Target, a DUF4142 domain-containing protein from Mucilaginibacter: MKIVCKITFVMLFLLTVSSSYQRALAQKLDKNTFYAVMTSGKPEDIEKELSILTEEQQAYAGALLIRKAGLPKVKERLKLFKAGKAKLETALAAEPDNTEYHFLRLTIQEHSPKIVKYKADIPADKAFVIKHFDKLSPVVQHAVKEYAKESKVIKPEEL

Starting design, an 81-residue minibinder: MTAAEMRAERRRILYETYREQSADLTPRERRLAKQAMEDFIEGSERKEDEGRPPTDEEQTQIIVNFHQELLHFIEWLKRQR

Predicted structure:
């Protein structure tokens, strides 16, 4: 009994530490690929990108779920939208100063149908992105500039 | 809200969505998009008549589905130019 309990406890502890170690070794998100997938919207690419995201990357998972909700002939659009919104809003609540997350919400709210009532943050997110644009990485700055070329809510000359 | 009132509200929202999303279409393309909206409305209302009125959540789902399918149809029309 005591030997079996010690072995079981050690195995549970090793599994817990192993998971933390694996998360620490996880690759950084390739932002070029992420934004390419958001633009193209190919279903297989969305699923692949979703499969590689970590617990710490749930804002990006939220954005991909909402992109998936916009694909043709999706059966559970509202469910996917609500799940993606929840992940994005949770990530923003945890990191309220993350300029990229404000940009993600801006893009999602601009393209959300009015009936889902998810447009209220557009003015604040726009202002935050403009104010902090220079602090974004070059990859994210490029994504913001490319988005602004076609956006009705944020223009390249404002950046 | 009665079933009839919900149906009328759904029609109004679908027409508003069509009007907003079709503003930059040619007259021929706009006519095709309007026919697609009318076909969607007819099919949705037939399904309602054969079953029960939608719940509020189901109504939202119908409206969101129309919006996204209309955008895909409009993108397709623009690629045929």

The site comprised two stretches of the target. One ran from helical A69 and G70 through a loop, L71 to E76, into a helix bearing R77, L78 and K82. The other included H111, P113, K114, I115 and V116. The binder laid helix 3 across both, from E57 to H72, while its helix 1 reached the target's K114.

All structures and outcomes here were computed rather than measured, so each effect on binding is a prediction. Every variant was built on the incumbent, the best design up to that point, and a swap was carried forward only if it improved on that design.

## Variant 1: Q61→E

The binder's Q61, on helix 3, lay against the target's L78 and hydrogen-bonded to its backbone. Once Q61→E was in the sequence, predicted affinity was higher, and this variant became the incumbent.

E61 touched the target's E76, R77 and L78 and hydrogen-bonded to the backbone of R77 and L78. The binder's E16 also gained a salt bridge to the target's K114. A carboxylate accepts hydrogen bonds through both oxygens, which probably suited the backbone NH groups where the target's loop became a helix.

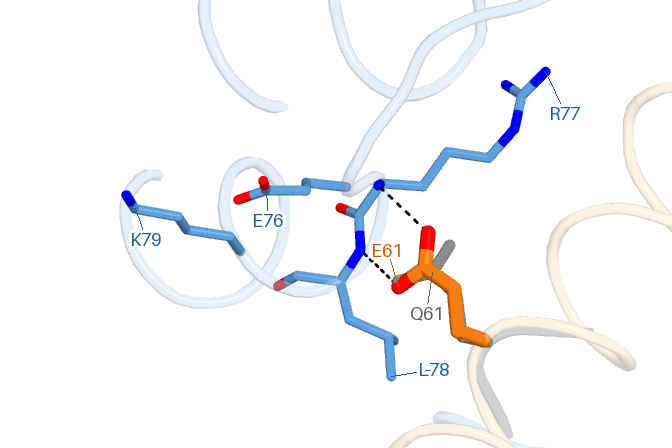
Q61→E beside the target's E76, R77, L78 and K79, with the old side chain gray, the new one orange and target residues blue. Each close-up shows one of several predicted models, with close polar atoms joined by dashes; only those that persist from model to model count as bonds in the text.

## Variant 2: E57→D

The binder's E57, early in helix 3, formed a salt bridge with the target's K82. The E57→D variant was predicted to associate about as readily as the incumbent, and the swap was not kept.

The shorter D57 only grazed the target's L78 and K82. Since losing the bridge made little difference, this ion pair probably contributed little.

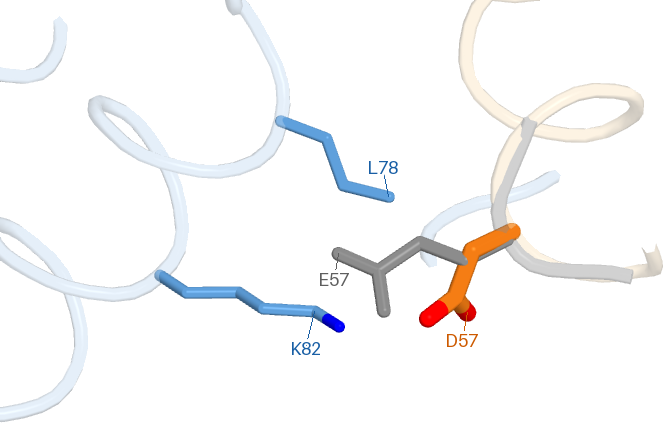
E57→D with the target's L78 and K82.

## Variant 3: Q68→Y

The binder's Q68, on helix 3, rested against the target's G70 and R77. Where Q68→Y was made, modelled affinity climbed sharply, giving a new incumbent.

Y68 kept those contacts and also reached the target's P113, spanning both stretches of the site. A broad aromatic ring can cover glycine backbone and lie against proline and arginine, so it probably filled this surface better than a flexible amide.

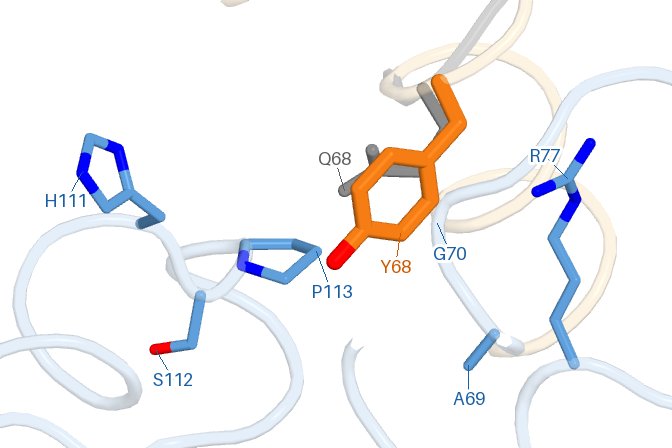
Q68→Y among the target's A69, G70, R77, H111, S112 and P113.

## Variant 4: E57→D

In the incumbent carrying Y68, the binder's E57 touched the target's L78 and formed a salt bridge with K82. With E57→D, computed binding came out about equal to the incumbent's, so E57 stayed.

This time D57 held the bridge but lost the L78 contact. Aspartate had now matched glutamate with and without the bridge, suggesting that side-chain length mattered little at this end of the interface.

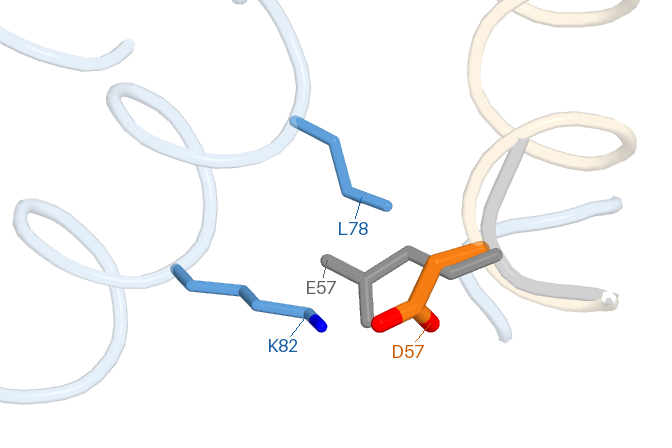
E57→D in the Y68 background, near the target's L78 and K82.

## Variant 5: E20→Y

The binder's E20, on helix 1, made a salt bridge with the target's K114. The predicted call on E20→Y was much worse binding, and the swap was dropped.

Y20 merely brushed the target's K152, and the binder's E61 lost its close fit against the target's R77. A neutral ring could not pair with K114 as the acid had, which likely explained part of the loss.

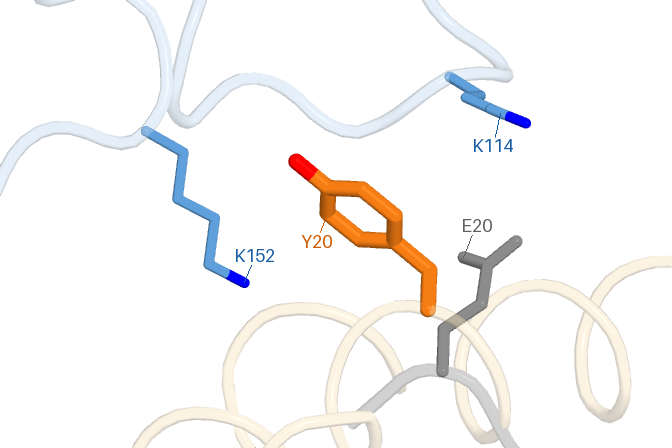
E20→Y with the target's K114 and K152.

## Variant 6: E61→S

The binder's E61 lay along the target's E76, R77 and L78, hydrogen-bonding to the backbone of the latter two. The modelled verdict on E61→S was roughly neutral for binding, and E61 remained.

S61 touched only the target's L78. The contacts did not explain why giving up the hydrogen bonds cost so little, though a small polar side chain may at least have avoided crowding the backbone.

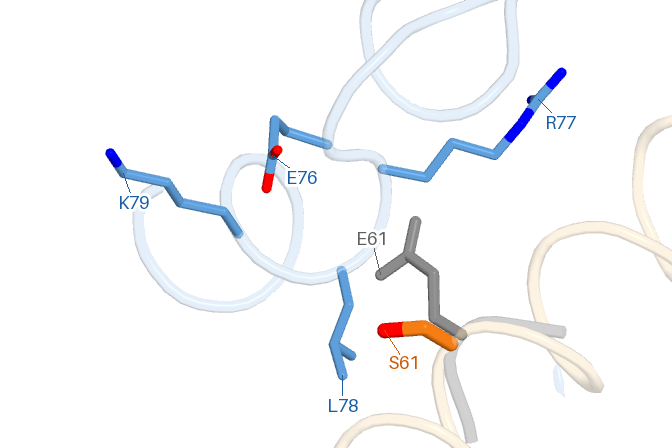
E61→S beside the target's E76, R77, L78 and K79.

## Variant 7: I63→P

The binder's I63, within helix 3, leaned on the target's I115. Once I63→P was in place, expected affinity was lower, and the incumbent stood.

P63 still touched I115, but the binder's E57 lost its bridge to the target's K82. That bridge had seemed dispensable earlier. A likelier cause was proline itself, which lacks a backbone NH and may have strained the main binding helix.

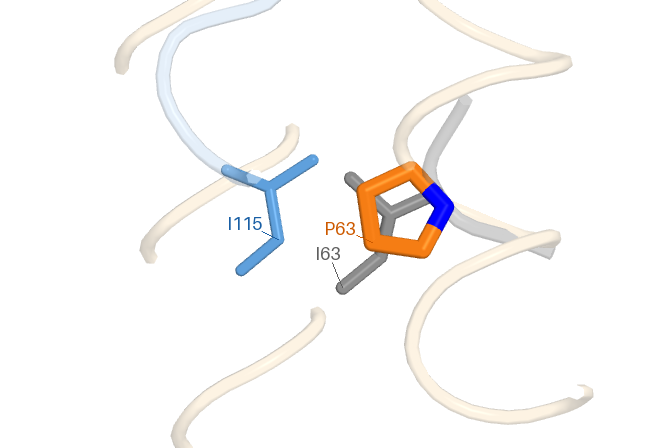
I63→P against the target's I115.

## Variant 8: V64→L

The binder's V64, on helix 3, contacted the target's R77 and P113. The V64→L variant was predicted to associate far more readily than the incumbent and took its place.

L64 kept those partners and added the target's L78, I115 and V116. The binder's E61 also gained a hydrogen bond to the backbone of the target's E76. Leucine's longer reach apparently filled a hydrophobic hollow between the two stretches, and its greater preference for helices may have helped.

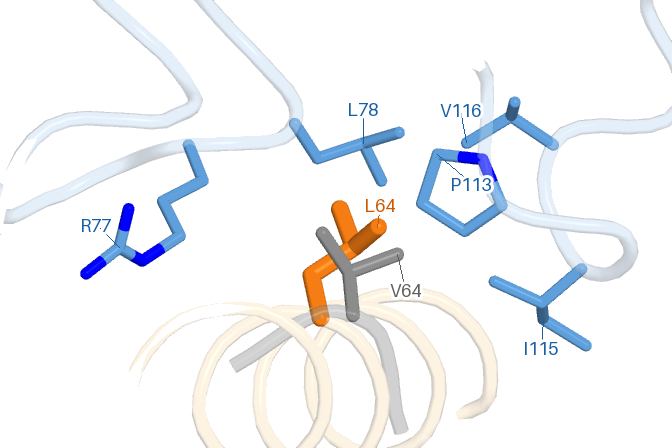
V64→L among the target's R77, L78, P113, I115 and V116.

## Variant 9: E61→D

The binder's E61 now hydrogen-bonded to the backbone of the target's E76, R77 and L78. Where E61→D was made, predicted affinity slipped, so the swap was discarded.

D61 touched L78 and kept the bonds to R77 and L78, but not to E76. The binder's N65 settled against the target's R77, while its E16 lost the bridge to K114 and its T60 and L64 lost contact with I115. The charge was unchanged, so the shorter acid may have reached the backbone only by shifting the binder.

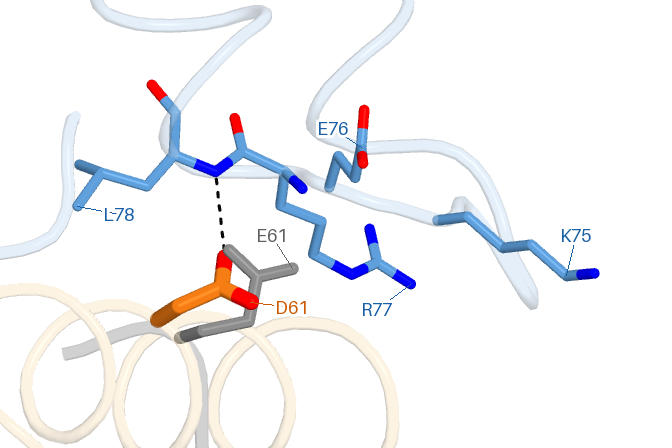
E61→D beside the target's K75, E76, R77 and L78.

## Variant 10: Y68→E

The binder's Y68 covered the target's G70, R77 and P113. With Y68→E, modelled binding came out far weaker than the incumbent's, and tyrosine was retained.

E68 touched G70 and R77 but, like the original glutamine, missed P113. The binder's E61 also lost its bond to the target's E76, and L64 its contact with I115. Even next to an arginine, ring surface appeared to be worth more than negative charge.

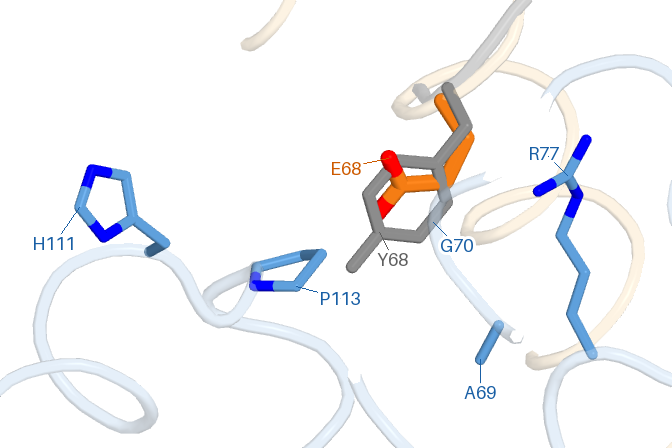
Y68→E among the target's A69, G70, R77, H111 and P113.

## Variant 11: N65→S

The binder's N65, on helix 3, hydrogen-bonded to the target's R77. The computed call on N65→S was worse binding, which left the incumbent unchanged.

S65 made only glancing contact with R77. Serine can form hydrogen bonds, but it was probably too short to make this one.

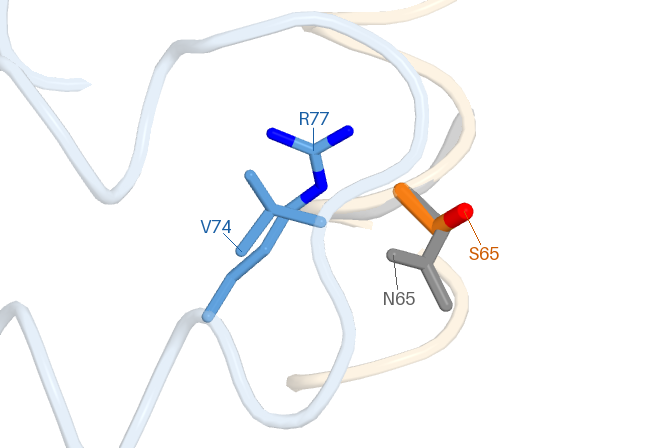
N65→S near the target's V74 and R77.

## Variant 12: E20→Y

In the incumbent carrying L64, the binder's E20 still paired with the target's K114. The predicted verdict on E20→Y was destabilizing for binding, and the swap was set aside.

Y20 now hydrogen-bonded to the target's K152. That may have been why the penalty was milder than before, but the new bond apparently did not make up for the salt bridge.

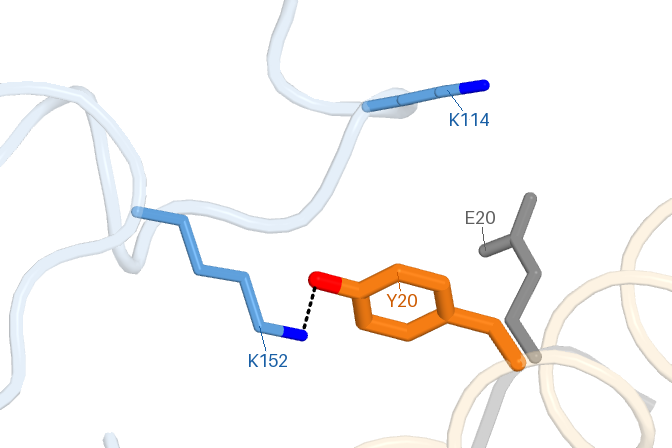
E20→Y in the L64 background, with the target's K114 and K152.

## Variant 13: H72→N

The binder's H72, on helix 3, hydrogen-bonded to the backbone of the target's G70 and lay against L71 and P72. Once H72→N was introduced, predicted affinity was much lower, so histidine stayed.

N72 preserved the hydrogen bond and the P72 contact but lost L71. The ring's fit against the target's loop therefore seemed to matter beyond the hydrogen bond alone.

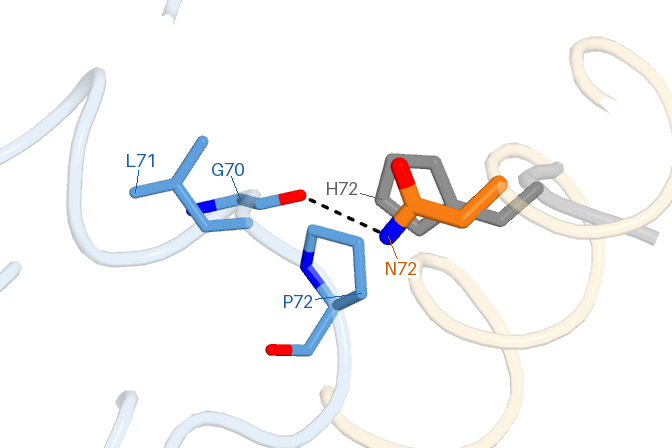
H72→N beside the target's G70, L71 and P72.

## Variant 14: I63→N

The binder's I63 again sat against the target's I115. The I63→N variant was predicted to associate far less readily than the incumbent and was not carried forward.

N63 still touched I115, although the binder's T60 no longer did. A polar amide was probably a poor partner for this hydrophobic side chain. Like proline, asparagine also favors helices less than isoleucine does.

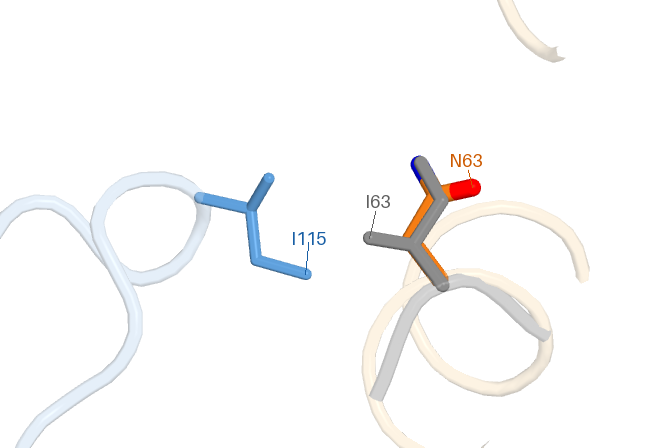
I63→N against the target's I115.

## Variant 15: E61→V

The binder's E61 touched the target's E76 and R77 and bonded to the backbone from E76 to L78. Where E61→V was made, computed affinity fell steeply, and the incumbent held.

V61 touched only the target's L78, and the binder's L64 lost I115. Serine had given up the backbone bonds at little cost, albeit before L64 was present. Valine's branched, nonpolar shape may thus have added a penalty by crowding polar backbone it could not satisfy.

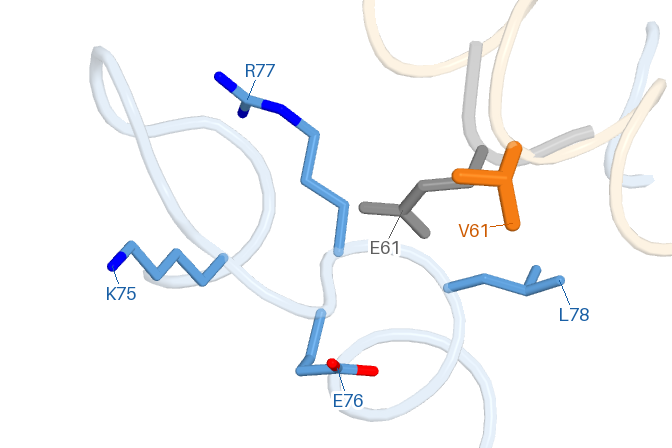
E61→V beside the target's K75, E76, R77 and L78.

## Variant 16: E61→Y

The next swap also replaced the binder's E61, with its bonds to the target's E76, R77 and L78 backbone. With E61→Y, expected binding came out far weaker than the incumbent's, and glutamate was kept.

Y61 exchanged those contacts for a hydrogen bond to the backbone of the target's K75. The ring was probably too bulky for the space glutamate had occupied.

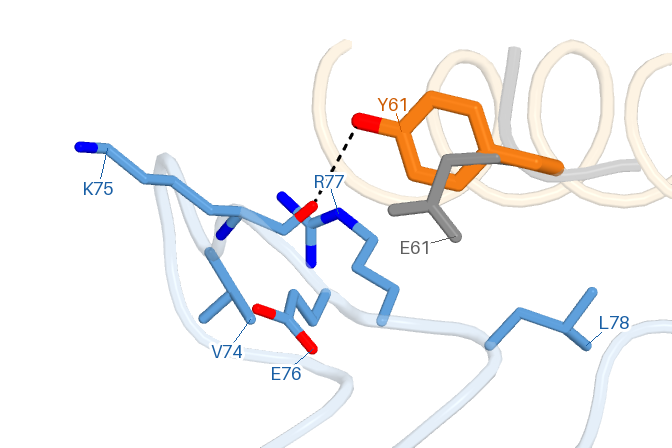
E61→Y along the target's V74, K75, E76, R77 and L78.

## Variant 17: E20→R

The binder's E20 held its salt bridge to the target's K114. The modelled call on E20→R was worse binding, and the swap was dropped.

R20 placed a positive charge close to K114, likely replacing attraction with repulsion. Together with the tyrosine variants, this pointed to a preference for an acid here.

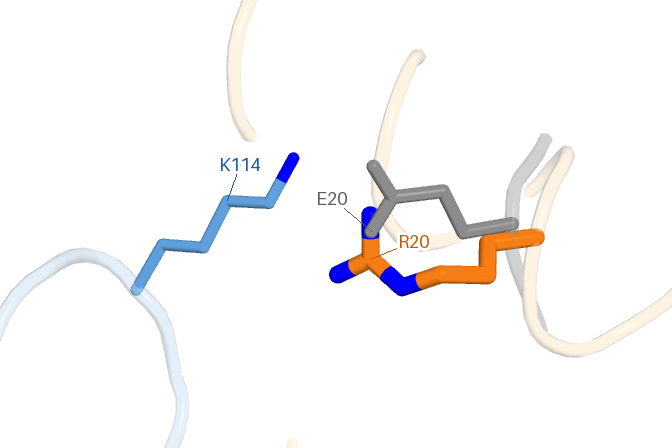
E20→R facing the target's K114.

## What the predictions favored

The best design overall was variant 8, carrying Q61→E, Q68→Y and V64→L. It had a confidently modelled interface and was predicted to bind far better than the starting design.

Final sequence: MTAAEMRAERRRILYETYREQSADLTPRERRLAKQAMEDFIEGSERKEDEGRPPTDEEQTEIILNFHYELLHFIEWLKRQR

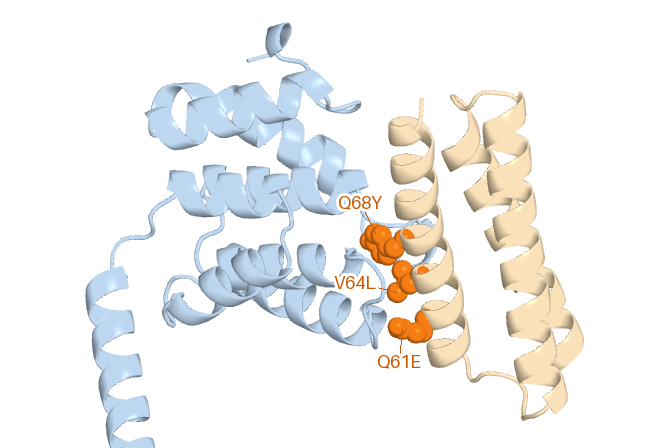
The final complex, with the target pale blue, the binder pale orange and the side chains that differ from the start as orange spheres.

The predictions favored a well-filled, largely nonpolar center on the binder's helix 3. Leucine at 64 reached the hollow lined by the target's R77, L78, P113, I115 and V116, and tyrosine at 68 spanned G70, R77 and P113. On either side, isoleucine at 63 met the target's I115, and histidine at 72 fitted against G70, L71 and P72.

Around that center, they favored polar side chains with enough reach: glutamate at 61 for the target's E76 to L78 backbone, asparagine at 65 for R77, and glutamate at 20 for K114. Serine at 61 was tolerated in the earlier V64 background, and position 57 accepted either acid. The binder's E16, T60, H67 and E69 also made contacts but were never varied.

The swaps to avoid, by these predictions, were proline or asparagine at 63, valine, tyrosine or the shorter aspartate at 61, serine at 65, loss of the ring at 68 or 72, and tyrosine or a positive charge at 20, opposite the target's K114.